A lone tyrosine sits on a helix in this binding site, offering a broad aromatic ring on a surface otherwise rich in threonines and acidic side chains. The site belongs to an ArnR1-like winged helix-turn-helix domain-containing protein from Nitrososphaerota, and the binder was an antibody Fv.

The target sequence, possibly one domain of the protein: MARKVISQSKEKRSRMELYYAVLNAMRIELIDNETVRPTRIQFLVGTSYDKLTTYFTELEEKNLIVTDPLILTEKGKKFLKEYDRIDELTKKLGIKFFQDD

The starting antibody: VH: QVQLVQSGAEVKKPGASVKVSCKASGYTYDYYKIHWVRQAPGQGLEYMGWIDFYSGKTNYAQKFQGRVTMTRDTSISTVYMEVRRLRSDDTAVYYCATSDGLRNVWGQGTLVTVSS VL: DIVMTQSPSSLSASVGDRVTITCRASQNVEAYVHWYQHEPGKAPKLLIYAVDKLAGGVTSRFSGSGSGTDFTLTISTLQPEDFATYYCLQGNVKSSTFGGGTKVDIK

This is the structural model for those sequences.
């Protein structure tokens, strides 16, 4: 389960994919909720709390989120939109774009 | 709604330590950071640092590195901020603060007086 | 650490005046700037977060703007309850820093 190690060695999420997962989880939570709860994001992303807080720090440094309150910035929303467009384009070309660095 | 309730006022002598508590109450504990801010008499607000309630990770402003320790007790939803080797210029009202949705939630403040 | 230079340090104004307070960062910050109101004897109150967004329950008389190094809080029509000290805060995760404050007094 953990991985069929050989065939899934590249299935580890890159830092970019992890950032996307965090930001996308936040976008989804904000559709129906006023607030983003860190433990809910942890659950949706499937990461440890310590790693999640590291990602939040890095995302805030990149101006993609604000903490206190925990929200997406306009730049964060744009990042998600552009990422979604790249993903859609690569699917039309038959290319998987999610790989580790 | 989250409320932050701080321990009562304290009078200390120079060289002593003080430990201020900040207890969260309400129906949710899904908050990320508790911040500490102080204001000395006649002065502006001064940022001290934060503690992540769940992980216990801390970040201290440079001025307070080495003199301030923040801890938490998850079983009673309480964070603590300790200032050691107190000086007269540590006399201030000390606040804890956190986010609750799009609101900032602040404790009522704790006056710490350092006098010889 | 980023130094936030706030000006003016104090001002006198009348009810109904438009008040503008500025805050300048010592280096270009893409980090968000927040604005707080502080009345003596009370806890500080968040007014504006992330440069230009109103905090919950805050009147639209308050607005924020700015980018880079220069940020502004505006009170469009000063009311009696607005006489207080105002602080900017740069909210960088590694270090947060308040400006020196602007005391708004009744004229």
């Amino acid at each position: 389960m953990a991985r069929k190690v050989i065939s899934q060695s590249k299935e580890k999420r890159s830092r970019m994919e992890l950032y996307y997962a965090v930001l996308n989880a936040m976008r989804i939570e904000l559709i129906d909720n006023e607030t983003v709860r860190p433990t809910r994001i942890q659950f949706l992303v499937g990461t440890s709390y310590d790693k999640l807080t590291t990602y939040f720090t890095e995302l805030e440094e990149k101006n993609l989120i604000v903490t206190d309150p925990l929200i997406l910035t306009e730049k964060g929303k744009k990042f998600l939109k552009e990422y979604d467009r790249i993903d859609e384009l690569t699917k039309k070309l038959g290319i998987k774009f999610f790989q580790d660095d | 709604q989250v409320q932050l309730v701080q321990s009562g006022a304290e009078v200390k002598k120079p060289g002593a330590s003080v430990k201020v508590s900040c207890k969260a109450s309400g129906y949710t504990y899904d908050y990320y950071k508790i911040h500490w801010v102080r204001q000395a008499p006649g002065q502006g607000l001064e940022y001290m640092g934060w503690i992540d309630f769940y992980s216990g990770k801390t970040n201290y402003a440079q001025k307070f590195q080495g003199r301030v320790t923040m801890t938490r007790d998850t079983s009673i939803s309480t964070v603590y901020m300790e200032v050691r080797r107190l000086r007269s210029d540590d006399t201030a009202v000390y606040y804890c603060a956190t986010s609750d949705g799009l609101r900032n939630v602040w404790g009522q403040g704790t006056l710490v007086t350092v006098s010889s | 650490d980023i130094v936030m230079t706030q000006s003016p340090s104090s001002l006198s104004a009348s009810v109904g005046d438009r008040v503008t307070i500025t805050c300048r960062a010592s280096q270009n910050v893409e980090a968000y700037v927040h604005w707080y109101q502080h009345e003596p004897g009370k806890a500080p109150k968040l007014l504006i977060y992330a440069v230009d967004k109103l905090a919950g329950g805050v009147t639209s008389r308050f607005s924020g703007s700015g980018s880079g190094t220069d940020f502004t809080l505006t009170i469009s029509t000063l009311q009696p309850e607005d006489f207080a000290t105002y602080y900017c805060l740069q909210g960088n995760v590694k270090s947060s820093t308040f400006g020196g404050g602007t005391k708004v007094d009744i004229k």

Numbering runs sequentially along each chain, with no antibody scheme. Every structure and binding effect here was computed, and none was measured.

At the start, heavy-chain D30 held target R37 and T39, heavy-chain H35 hydrogen-bonded to target D68, and CDR-H2 gathered around that tyrosine, target Y49. The light chain reached target E60, E61, N63 and their neighbors. This design was the first lead, and each mutant was built on the current lead and compared with it.

## Mutant 1: CDR-H1 and CDR-H2

Heavy-chain D30->Q/Y32->Q/D52->F was predicted to come out far behind the current lead. The mutant could not be placed reliably on the target, so only the old contacts offer clues. Heavy-chain D30 had formed a salt bridge with target R37, heavy-chain Y32 had rested against target T53, F56 and T67, and heavy-chain D52 had hydrogen-bonded to target Y49. Losing two charges and a well-placed ring together was probably too much.

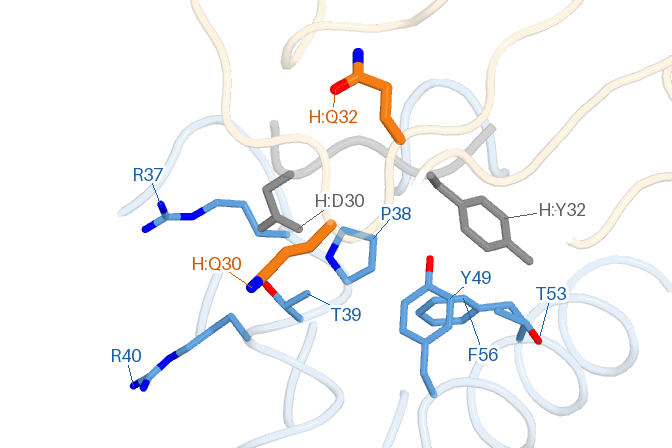
Heavy-chain D30->Q/Y32->Q laid onto the earlier pose near target R37, T39, T53 and F56, with old side chains gray, new ones orange and target residues blue. Here and below, any dashes link polar atoms that lie close in one sampled model; the discussion ignores those that don't recur across predictions.

## Mutant 2: an amide and a hydroxyl

With heavy-chain D52->N and light-chain V29->T applied, predicted binding was enhanced, and this became the current lead. Heavy-chain N52 hydrogen-bonded to target T53, where the aspartate had engaged target Y49. Light-chain position 29, previously without a steady contact, bonded to target N63 through its backbone. Elsewhere, heavy-chain K33 gained a salt bridge with target D68 and heavy-chain W50 met target T57. The interface seems to have resettled, and neither replacement can be credited alone.

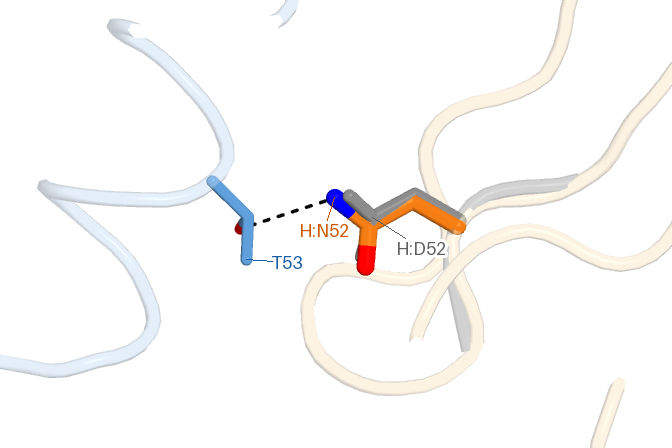
Heavy-chain D52->N beside target T53, with the old binder laid onto the new pose.

## Mutant 3: CDR-H2 and CDR-L3

Between the current lead and heavy-chain N52->D/S55->N with light-chain V93->S, the better predicted binder was the mutant, which took over. The restored aspartate kept the bond to target T53, so that contact did not require an amide. Heavy-chain S55 had only grazed target D50, while the longer asparagine hydrogen-bonded to target T53 and T54.

Light-chain S93 stayed against target T57 and E60, as the valine had, and added backbone and side-chain hydrogen bonds to E60. A small hydroxyl plausibly suits that carboxylate better than a hydrocarbon does.

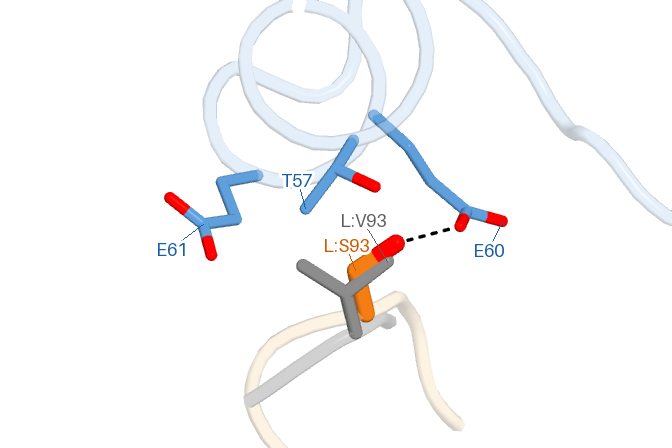
Light-chain V93->S with target T57, E60 and E61.

## Mutant 4: heavy-chain positions 31 and 102

Heavy-chain Y31->S/L102->K was expected to finish ahead of the current lead, and both replacements were carried forward. The tyrosine had hardly reached target Y49, and the serine found no steady partner. In CDR-H3, the leucine had lain against target E34, T35 and P69, whereas the lysine formed a salt bridge with E34. Pairing those charges is the likelier explanation, though it was not tested alone.

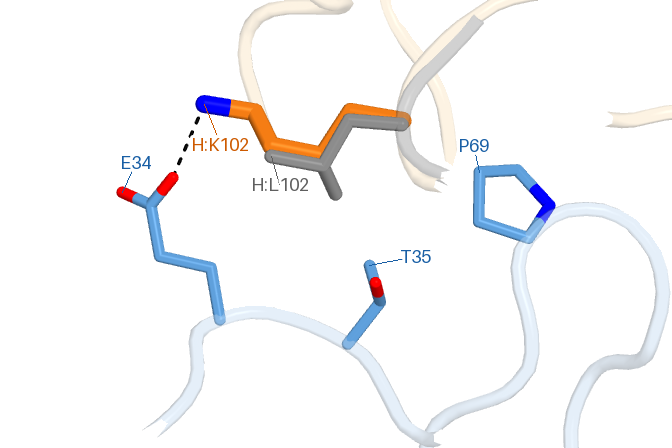
Heavy-chain L102->K with target E34, T35 and P69.

## Mutant 5: a ring and a methyl group

With heavy-chain N55->Y/S99->T in place, modelled binding was sharply reduced. The new tyrosine leaned on target Y49 and D50 but gave up the asparagine's bonds to target T53 and T54. Heavy-chain T99 kept the serine's hydrogen bond to target D68, with its packing shifted to target P69. Heavy-chain D30 also lost hold of target T39, suggesting that the added bulk disturbed the fit beyond the replaced positions.

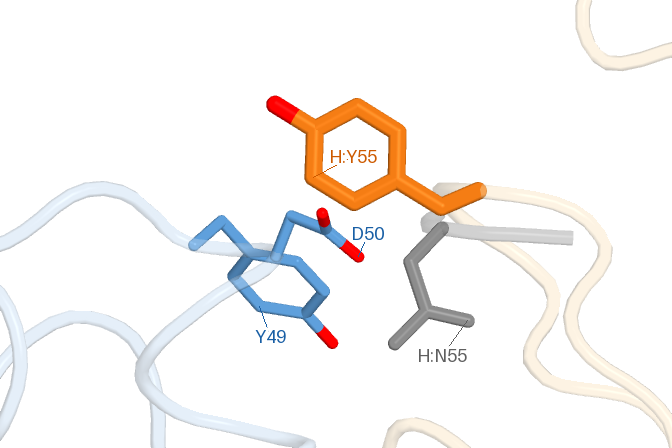
Heavy-chain N55->Y near target Y49 and D50, with the old binder laid onto the new pose.

## Mutant 6: heavy-chain 52 and 54, light-chain 93

Of the current lead and heavy-chain D52->N/Y54->H with light-chain S93->V, the lead was the better predicted binder. Both heavy-chain replacements preserved their contacts, N52 with target T53 and H54 with target Y49. The light-chain valine, however, had no steady contact, and neighboring light-chain N92 lost its bond to the backbone of target E60. This points toward the missing serine, although bonds to target T53 and D68 also broke elsewhere.

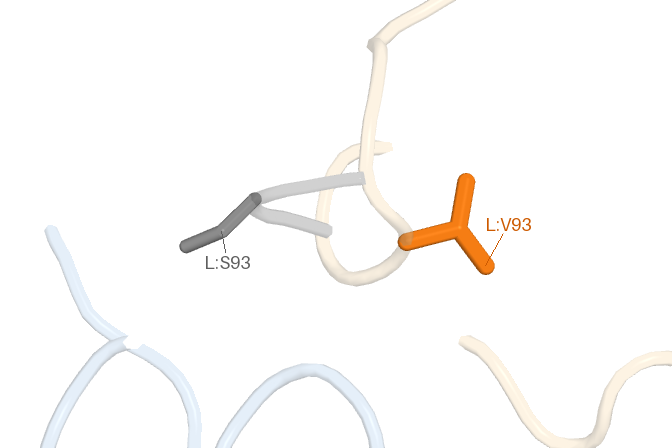
Light-chain S93->V with the old binder laid onto the new pose and no target residue near enough to draw.

## Mutant 7: two phenylalanines

Heavy-chain Y29->F/H35->F was predicted to land well behind the current lead. Heavy-chain Y29 had bonded to target Y49 through its backbone, and heavy-chain H35 had both touched and hydrogen-bonded to target D68. Neither phenylalanine made a steady contact. An all-carbon ring cannot replace histidine's hydrogen bond to a carboxylate, which may account for part of the drop.

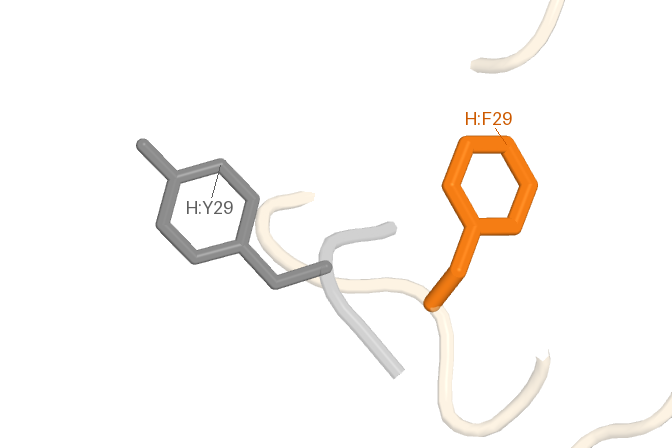
Heavy-chain Y29->F with the old binder laid onto the new pose and no target residue within drawing range.

## Mutant 8: CDR-H2, CDR-L1 and CDR-L2

With heavy-chain D52->Y and light-chain A31->S/K53->W applied, binding was presumably reduced in the model. The antibody took a different pose. Heavy-chain position 52 left target T53 for R40, light-chain position 53 moved from target I71 to L72 and K77, and light-chain position 31 lost its faint touch on target N63. The large rings may not have fitted the original arrangement.

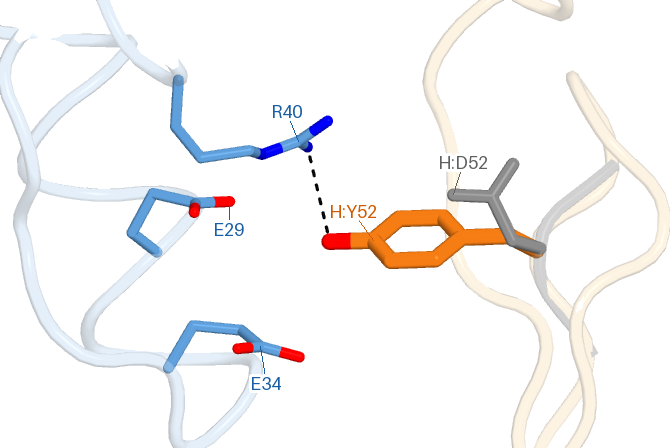
Heavy-chain D52->Y near target E29, E34 and R40, with the old binder laid onto the new pose.

## Mutant 9: all three heavy-chain loops

Between the current lead and heavy-chain Y32->Q/N55->R/G101->Q, the predicted advantage lay heavily with the lead. No dependable pose emerged. The replacements removed a ring from target P38, T53 and F56, put a long cation where asparagine had bonded to target T53 and T54, and added a side chain near target T35 and P69. Mutant 1 also carried heavy-chain Y32->Q, making it a suspect, though never an isolated one.

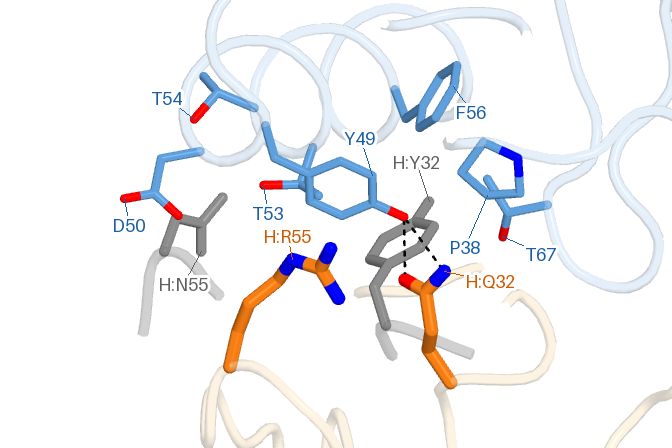
Heavy-chain Y32->Q/N55->R with target P38, D50, T53, T54 and F56.

## Mutant 10: heavy-chain 30 and 54, light-chain 93

Heavy-chain D30->I/Y54->E with light-chain S93->L was expected to fall far short of the current lead. Isoleucine could keep neither the salt bridge to target R37 nor the hydrogen bonds to target T39, and it lay against target T35 instead. Heavy-chain E54 still touched target Y49, but light-chain L93 merely brushed target E60. Two polar anchors had become hydrocarbons, a likely source of the loss.

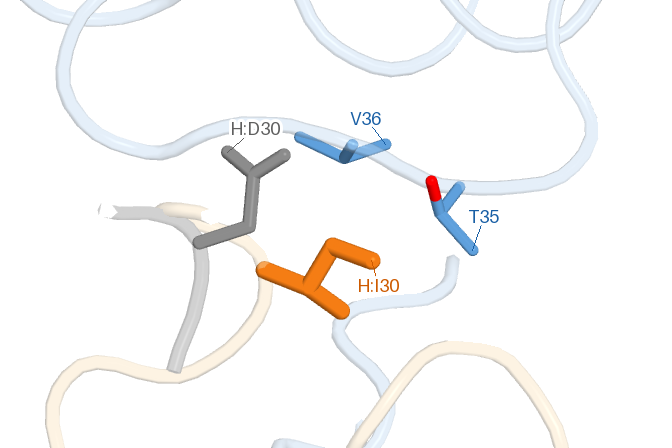
Heavy-chain D30->I near target T35 and V36, with the old binder laid onto the new pose.

## Mutant 11: a longer acid and a smaller ring

With heavy-chain D30->E/Y32->H applied, predicted binding was reduced. Glutamate retained the charge yet lost target R37 and T39, only skimming target P38, so side-chain length appears to matter here too. The histidine stayed against target T53 and F56 and exchanged target P38 for T67, preserving much of the tyrosine's role.

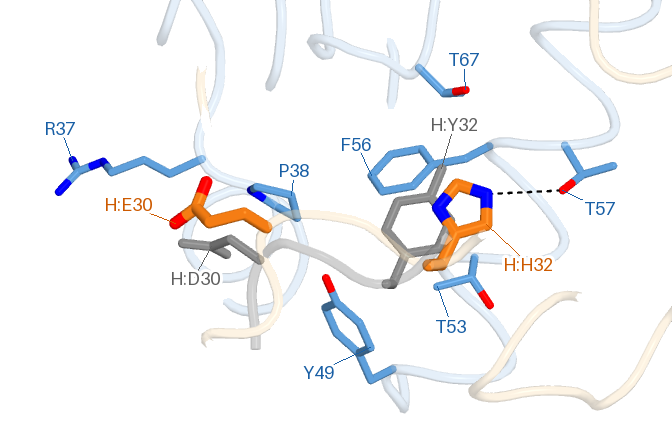
Heavy-chain D30->E/Y32->H with target R37, P38, T53, F56 and T67.

## Mutant 12: tryptophan and isoleucine

Of the current lead and heavy-chain Y32->W/N55->I, neither was the clearly better predicted binder, so the lead stayed. Tryptophan covered target P38, T53 and F56, like the tyrosine, and extended to target Y49 and T67. Isoleucine remained against target D50 without the bonds to target T53 and T54. A gain and a loss may have cancelled, or both replacements may simply have been tolerated.

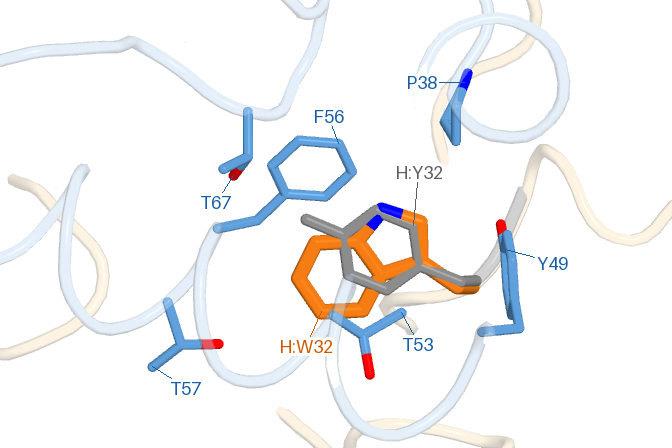
Heavy-chain Y32->W among target P38, Y49, T53, F56 and T67.

## Mutant 13: the two CDR3 loops

Heavy-chain K102->L with light-chain S93->W was predicted to trail the current lead by a wide margin. Leucine regained its contacts with target T35 and P69 at the cost of the salt bridge to target E34. Tryptophan lay against target E60 and E61 without the serine's hydrogen bonds, and light-chain N92 lost E60 as well. At both acidic spots, hydrophobic contact seemed a poor substitute for a polar partner.

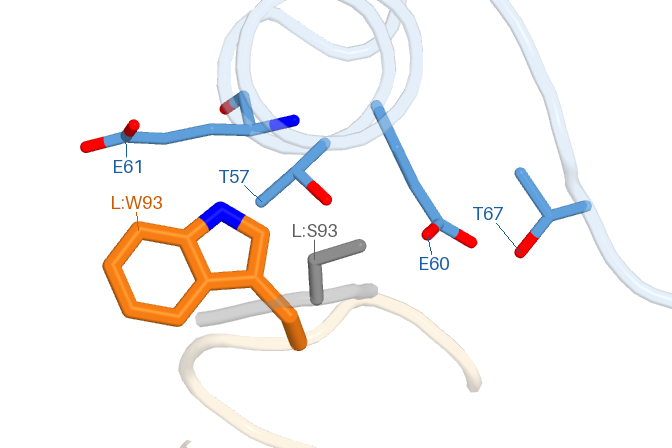
Light-chain S93->W with target T57, E60, E61 and T67.

## Mutant 14: position 32 in both chains

With heavy-chain Y32->K and light-chain A31->G/Y32->N in place, computed binding was greatly reduced. The lysine touched target Y49 and abandoned target P38, T53 and F56. Light-chain Y32 had covered target V66 and T73 and bonded to the backbone of target E74; asparagine kept V66 and bonded to target E60 instead. The glycine contributed little contact, like the alanine before it. Flexible or small side chains apparently could not stand in for the two rings.

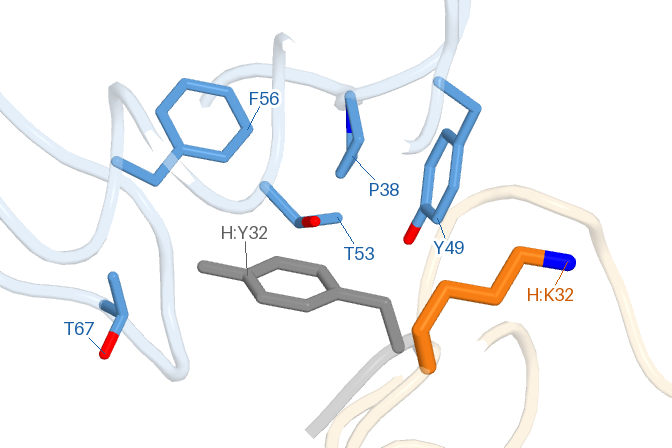
Heavy-chain Y32->K with target P38, Y49, T53 and F56.

## Mutant 15: heavy-chain positions 55 and 101

Between the current lead and heavy-chain N55->Q/G101->W, the lead was by far the better predicted binder. Glutamine kept the bond to target T54 but lost T53. Tryptophan reached target T35, V36 and R37, which glycine had scarcely or never touched. Meanwhile, heavy-chain H35 and S99 loosened their hold on target D68, hinting that the bulky ring displaced CDR-H3.

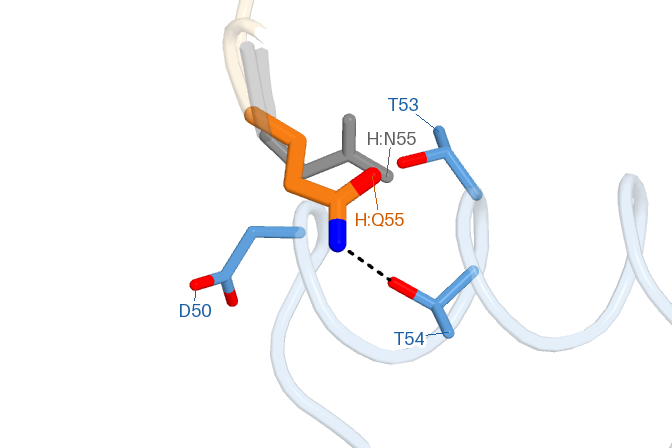
Heavy-chain N55->Q with target D50, T53 and T54.

## Mutant 16: a tyrosine in each CDR1

Heavy-chain Y27->L with light-chain Y32->R was expected to come out behind the current lead. Leucine lacked the hydroxyl-bearing ring that had hydrogen-bonded to target R37, and it made no steady contact. Arginine bonded to target N63 but left target V66, T73 and E74. That new bond apparently did not repay what the tyrosines had supplied.

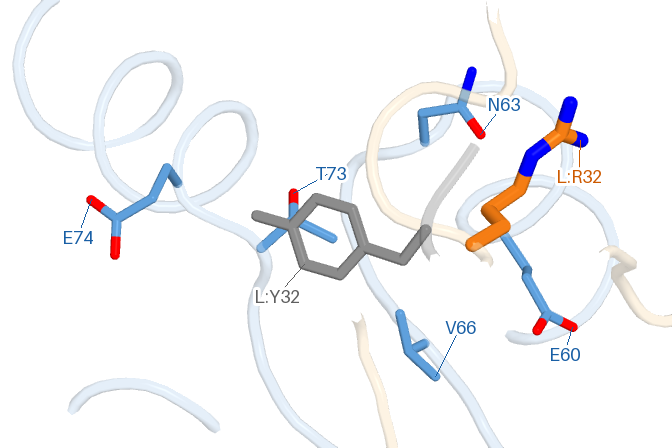
Light-chain Y32->R with target E60, N63, V66, T73 and E74.

## The final design and what the target favors

Mutant 4 was the best design overall, with a confidently modelled interface and far better predicted binding than the start. It carried heavy-chain Y31->S/S55->N/L102->K and light-chain V29->T/V93->S.

Its sequence: VH: QVQLVQSGAEVKKPGASVKVSCKASGYTYDSYKIHWVRQAPGQGLEYMGWIDFYNGKTNYAQKFQGRVTMTRDTSISTVYMEVRRLRSDDTAVYYCATSDGKRNVWGQGTLVTVSS VL: DIVMTQSPSSLSASVGDRVTITCRASQNTEAYVHWYQHEPGKAPKLLIYAVDKLAGGVTSRFSGSGSGTDFTLTISTLQPEDFATYYCLQGNSKSSTFGGGTKVDIK

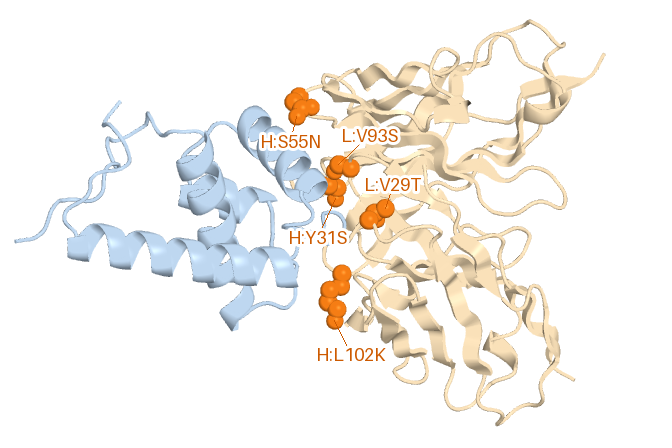
The final complex, with the target pale blue, the binder pale orange and side chains that differ from the start as orange spheres.

Replacements always came in groups, so each single-position preference is an inference. The predictions favor polar partners for the target's acids: lysine at heavy-chain 102 for target E34, histidine and serine at heavy-chain 35 and 99 for target D68, and serine at light-chain 93 for target E60. Target R37 and T39 appear best served by aspartate at heavy-chain 30, with tyrosine at heavy-chain 27 also reaching R37. Target T53 and T54 suit short hydrogen-bonding side chains at heavy-chain 52 and 55, although isoleucine at 55 was tolerated alongside tryptophan at 32.

The predictions also favor large aromatic rings in two places: tyrosine or tryptophan at heavy-chain 32, over target P38, T53 and F56, and tyrosine at light-chain 32, over target V66 and T73. They argue against removing those rings, lengthening the acid at heavy-chain 30, putting hydrophobic side chains opposite target E34, E60 or D68, and crowding heavy-chain 52, 55 or 101 with bulky aromatics.